The target was a LuxR family transcriptional regulator from Pseudomonas.

Target sequence: MNSKIVSGLWKGHLGKGLAPRELQYVMSAAQGMTAKEIARQFNVAACTVAKRLSSAMFKLGVTRQTALVAEAMRREIIVALPESPNPQGSAGESNDGVLIA

Starting minibinder sequence: SLDRLRRLVRRLYRAVRRLQRLARRRAKSPRKRRRVPRLARQFTAVFRVLRGKARRAKDPEERRRRIERMLALLRVYIRLYLRLLS

Co-folded model of the target and the binder:
Amino acid sequence: MNSKIVSGLWKGHLGKGLAPRELQYVMSAAQGMTAKEIARQFNVAACTVAKRLSSAMFKLGVTRQTALVAEAMRREIIVALPESPNPQGSAGESNDGVLIA
Amino acid sequence: SLDRLRRLVRRLYRAVRRLQRLARRRAKSPRKRRRVPRLARQFTAVFRVLRGKARRAKDPEERRRRIERMLALLRVYIRLYLRLLS
């Protein structure tokens, strides 16, 4: 069972209330993209993206896209990607268990 | 220590606000500059939510985890604004 997707600087978790397409679009919205920009990214009509975002808002009990992203992060449906555990040339964070685990 | 993590949160938060102001003025294209207000509203909403969760944590381990989520968020927004400035 696939549990996650990665898009941009975010990790999204499947199985936490959003359909796969809804999750993808919310993750793009988290980067500041409008429905039109998301539609271009996924090669679909803008109205399709708007309908999917509205469905996500209904599922998470919010009425605005800004609240949708915030609620998705509150529920940990989407989370910020951690820093690389072994960045080139860095000594300080290579052994941080939080970043590795 | 939690105190070091909280100081880092404050430092990165100020950096996000500084980059937000700079990107509003100096992003390389009108499209990038217009994205800044959307990101700023989103950031305000999300940060408030994550800070509230950290304040309501029931033990120090949970509080540390939630503060680390806040730090990860702050680093993402720094990168988003840097991308708009590049």

All structures and binding outcomes described here were computed, not measured.

## Candidate 1: V46Q, K53L

The binder with V46Q and K53L was predicted to bind far less avidly than the parent sequence, here the starting design. Q46 lost valine's contact with target A70, and L53 gave up lysine's hydrogen bond to the target R74 backbone. A polar amide probably suited the nonpolar target V69 and M73 poorly, though neither mutation was tested alone.

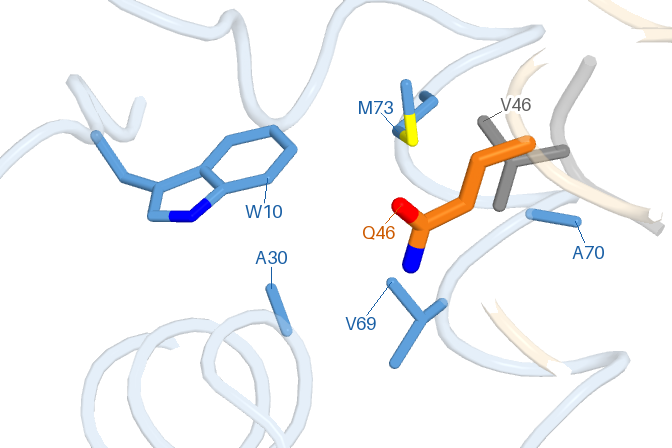
V46Q, with the old side chain in gray, the new in orange, and target residues including V69, A70 and M73 in blue. Throughout, dashed lines are the polar contacts of just the one model drawn; some don't hold up in repeat predictions, and the text doesn't count them.

## Candidate 2: A45G, R79H

The A45G, R79H variant was modelled as a much weaker binder than the parent sequence. H79 still lay against target L9 and position 45 remained marginal, while binder Y77 lost contact with target W10. These small changes explained little; glycine may have destabilized the binder's second helix.

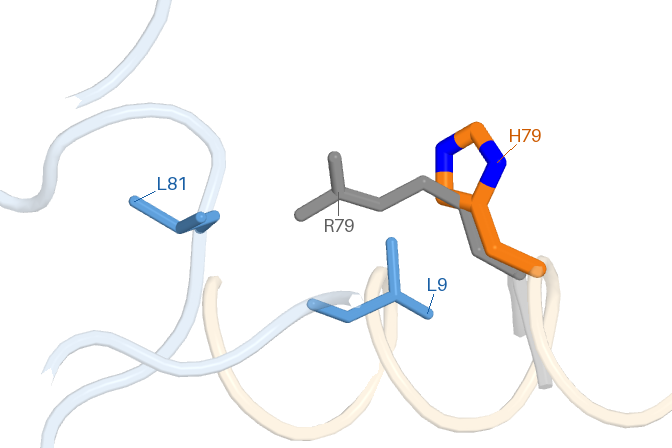
R79H with target L9 and L81.

## Candidate 3: R69H, L80F

R69H with L80F brought a large predicted affinity loss. H69 could not keep arginine's salt bridge to target E76, although binder R66 formed one. F80 moved from target L9 to A30 and Q31, and binder R38 lost its hydrogen bond to the target G32 backbone.

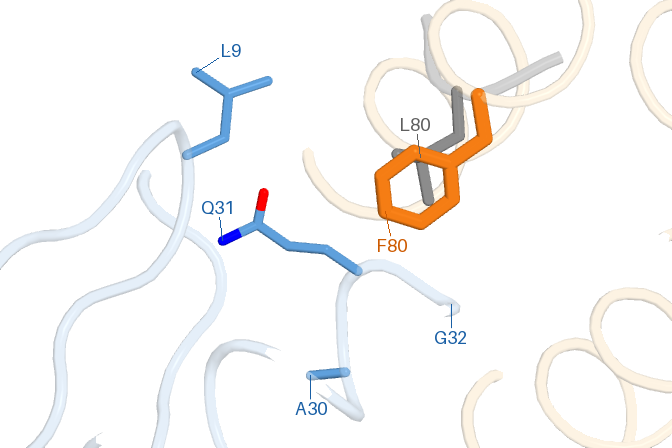
L80F with target L9, A30, Q31 and G32.

## Candidate 4: L5R, R41G

The L5R, R41G variant was expected to bind more weakly than the parent sequence. Position 5 had no stable target contact and position 41 only grazed target T66, before and after. Binder Q42 shifted its backbone hydrogen bond from target A30 to A29, so the effect may have been indirect.

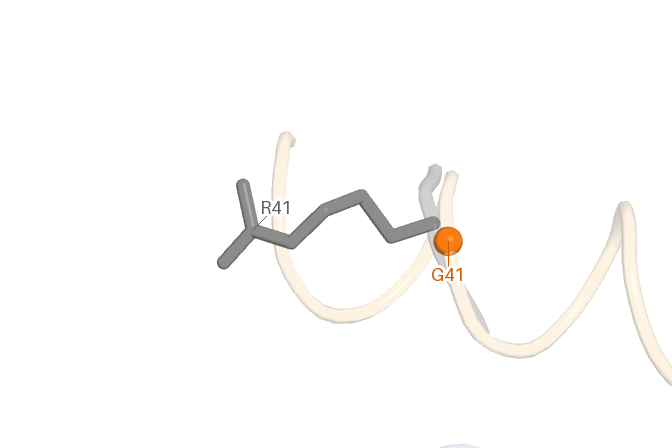
R41G, with no target residue near enough to draw.

## Candidate 5: Q42L, A45D

The binder with Q42L and A45D was predicted to bind more avidly, and it became the parent sequence. L42 traded a backbone hydrogen bond for nonpolar contact spanning target A30, T66 and V69. Where alanine had hardly reached the target, D45 formed a salt bridge with target R64 and a hydrogen bond to T66. Either mutation could have supplied the gain.

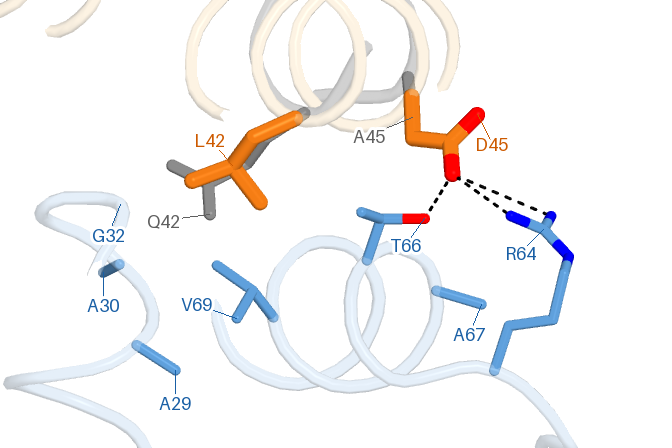
Q42L and A45D with target residues including A30, R64, T66 and V69.

## Candidate 6: R41P, K53I

The R41P, K53I variant was computed to be a far weaker binder than the parent sequence, and could not be placed reliably on the target. Proline probably disrupted the second helix. Isoleucine also lacked the charged amine that had engaged target E76 and the R74 backbone.

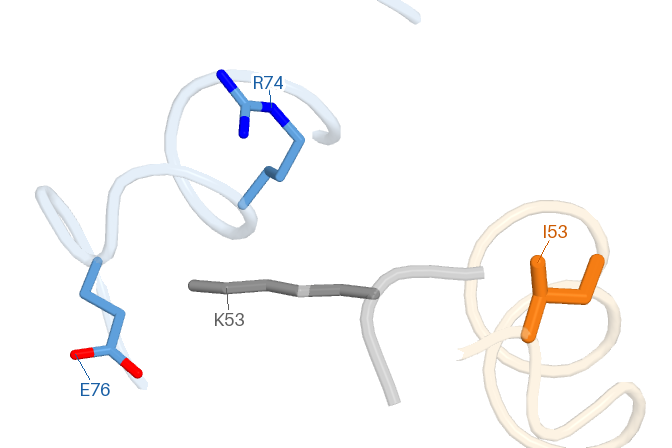
K53I, overlaid on the parent's pose, with target R74 and E76.

## Candidate 7: V46A, L80Y

V46A with L80Y gave a predicted affinity gain, and both were carried into the parent sequence. Y80 left target L9 to rest against Q31 and hydrogen-bond to W10, a bond leucine could not offer. The smaller A46 kept target M73 but released V69 and A70. The new bond was a plausible source of the gain, but was not isolated.

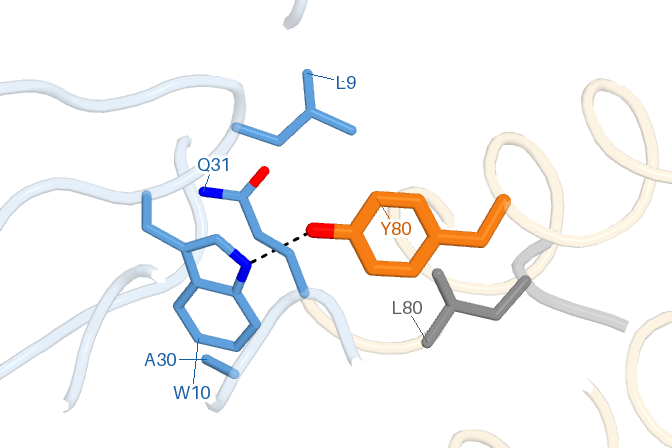
L80Y with target L9, W10, A30 and Q31.

## Candidate 8: R63K, V76T

The R63K, V76T variant was expected to bind about as tightly as the parent sequence, which was retained. Position 63 stayed out of the interface. T76, similar to valine in shape, preserved the contacts with target L9 and W10.

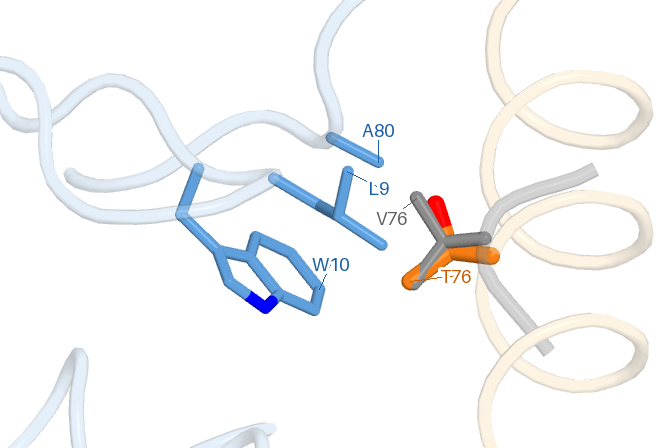
V76T with target L9, W10 and A80.

## Candidate 9: R69M, A72V

The binder with R69M and A72V was predicted to bind much less avidly than the parent sequence. M69 still touched target V79 but lost the E76 salt bridge, while V72 reached beyond target A80 to L81 and P82. The pose shifted, and new bridges from binder K53 and R66 to target E76 apparently did not compensate.

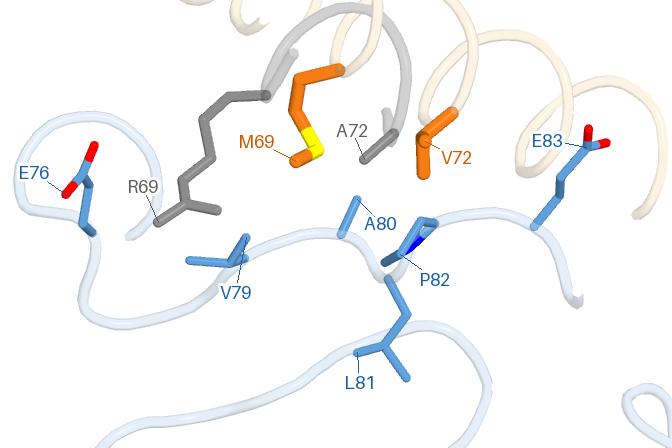
A72V and R69M with target E76 and V79 through E83.

## Candidate 10: R69L, V76T

The R69L, V76T variant was modelled as a far weaker binder than the parent sequence. L69 left target E76 and V79 for R74 as the binder moved, while T76 kept valine's contacts. Because V76T had been tolerated in candidate 8, losing the arginine was the likely cause.

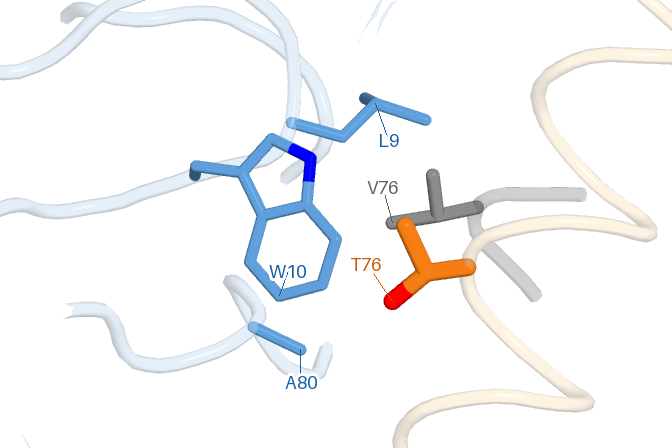
V76T beside target L9, W10 and A80.

## Candidate 11: L8I, A72F

L8I with A72F left predicted affinity roughly level, and neither was kept. Position 8 remained off the interface. F72 extended alanine's contact with target A80 to L81 and P82 in a shifted pose, but the added contact brought no evident benefit.

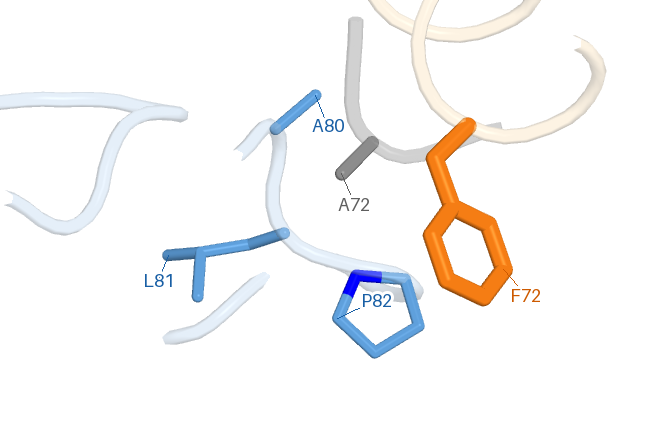
A72F with target A80, L81 and P82.

## Candidate 12: K53S, Y80H

The K53S, Y80H variant was expected to bind about as tightly as the parent sequence and was not adopted. In an altered pose, H80 kept the hydrogen bond to target W10 and the Q31 contact, and added L9. S53 lost hold of target R74, suggesting that the lysine was dispensable, at least in this pairing.

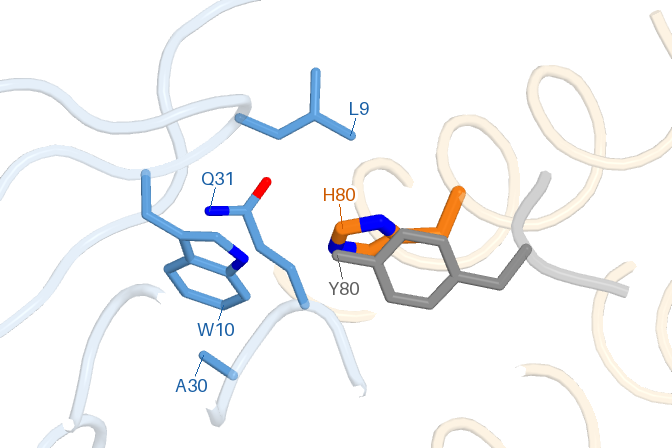
Y80H with target L9, W10, A30 and Q31.

## Candidate 13: K32R, R69L

The binder with K32R and R69L was predicted to bind far less avidly than the parent sequence. L69 lost both target E76 and V79, and the binder repositioned. Since K32R was a conservative change outside the interface, the result again pointed to R69.

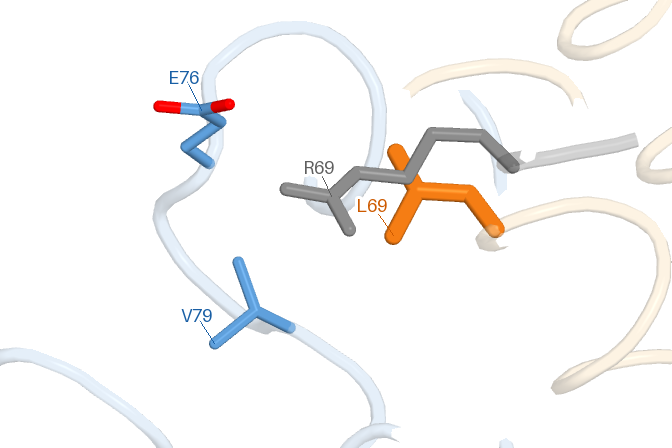
R69L with target E76 and V79.

## Candidate 14: Y77K, I78L

The Y77K, I78L variant was computed to be a much weaker binder than the parent sequence. Y77 and I78 had only brushed target A30 and I100, respectively, and their replacements made no lasting contact. Yet the pose changed, loosening binder D45 against target T66 and binder R69 against target V79. The original pair may have supported the binder's helical arrangement.

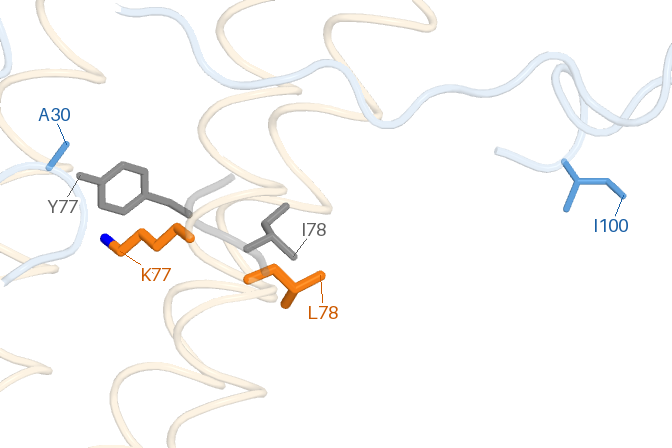
I78L and Y77K with target A30 and I100.

## Candidate 15: R41Y, D45F

R41Y with D45F produced a predicted affinity loss. F45 gave up aspartate's hydrogen bond to target T66 and only skimmed the surface. Y41, at a previously marginal position, met target T66 and hydrogen-bonded to R64, apparently without making up the difference.

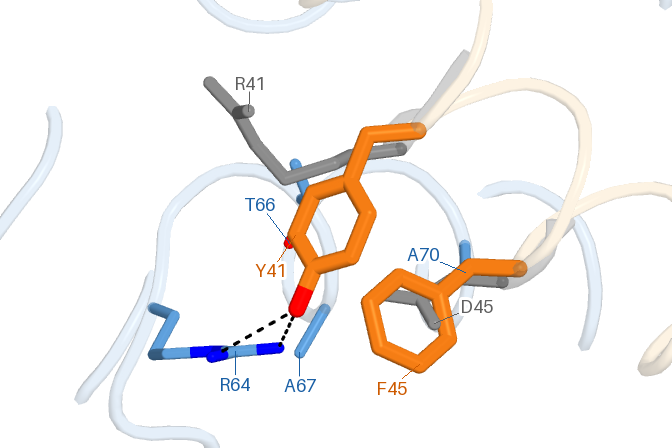
D45F and R41Y with target R64, T66, A67 and A70.

## Candidate 16: R18N, R38H

The R18N, R38H variant was expected to bind about as tightly as the parent sequence, which stayed in place. Position 18 did not engage the target. H38 leaned on target G32 without arginine's backbone hydrogen bond or T34 contact, suggesting that neither was essential.

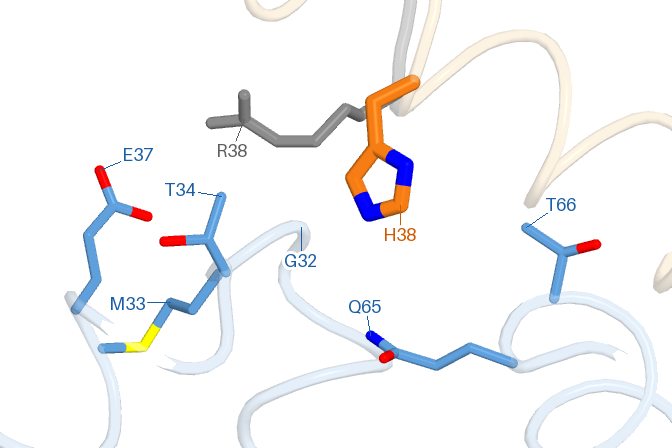
R38H with target residues including G32, T34 and E37.

## Candidate 17: A72W, Y80W

The binder with A72W and Y80W was predicted to bind far less avidly than the parent sequence. W80 stayed against target Q31 but lost the hydrogen bond to W10, and W72 spread from target A80 to V79 and P82. Binder R35 also lost its bridge to target E37. The missing bonds, the added bulk or both may have been responsible.

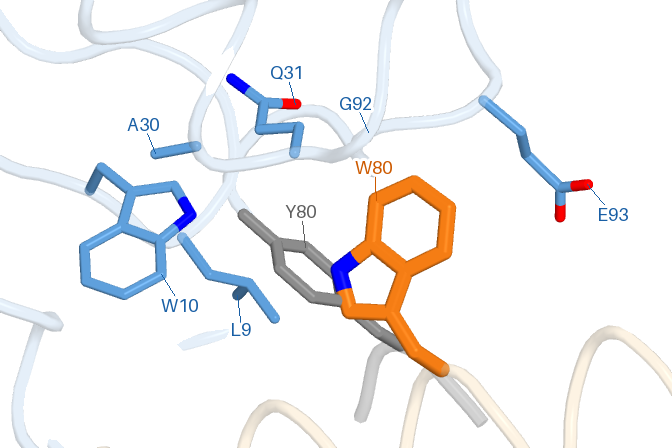
Y80W with target residues including L9, W10, A30 and Q31.

## The resulting design

The best design was candidate 7, which carried Q42L, A45D, V46A and L80Y. It was predicted to bind far better than the starting design, with a confidently modelled interface.

Final sequence: SLDRLRRLVRRLYRAVRRLQRLARRRAKSPRKRRRVPRLARLFTDAFRVLRGKARRAKDPEERRRRIERMLALLRVYIRYYLRLLS

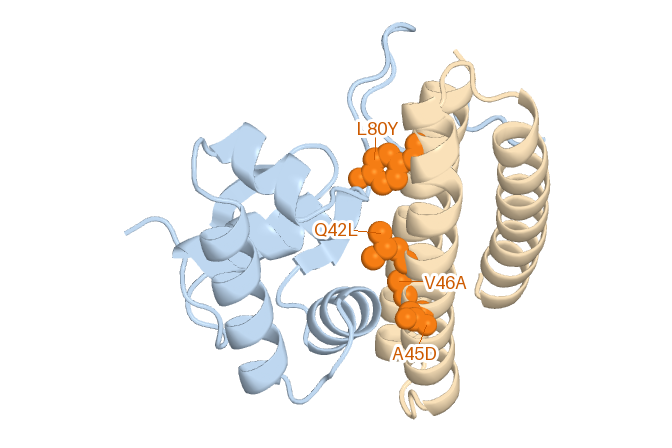
The final complex, with the target in pale blue, the binder in pale orange and the mutated side chains as orange spheres.

The predictions favored an interface carried by the binder's second and third helices. The clearest preference was for arginine at 69, pairing with target E76: every candidate that replaced it fared far worse. On the second helix, they favored leucine at 42 against target T66 and V69, aspartate at 45 bonding to target T66, and a small nonpolar residue at 46 against target M73. At binder position 80, they favored a ring that hydrogen-bonded to target W10, as tyrosine and histidine did. These gains came from paired mutations, so individual credit remained uncertain.

Binder position 76 accepted valine or threonine against target L9 and W10, and the binder also tolerated H38, S53 and F72 in the pairings tried. The predictions argued against glycine or proline within the second helix and against changing Y77 and I78 together. More tentatively, they disfavored glutamine at 46, phenylalanine at 45, and paired tryptophans at 72 and 80.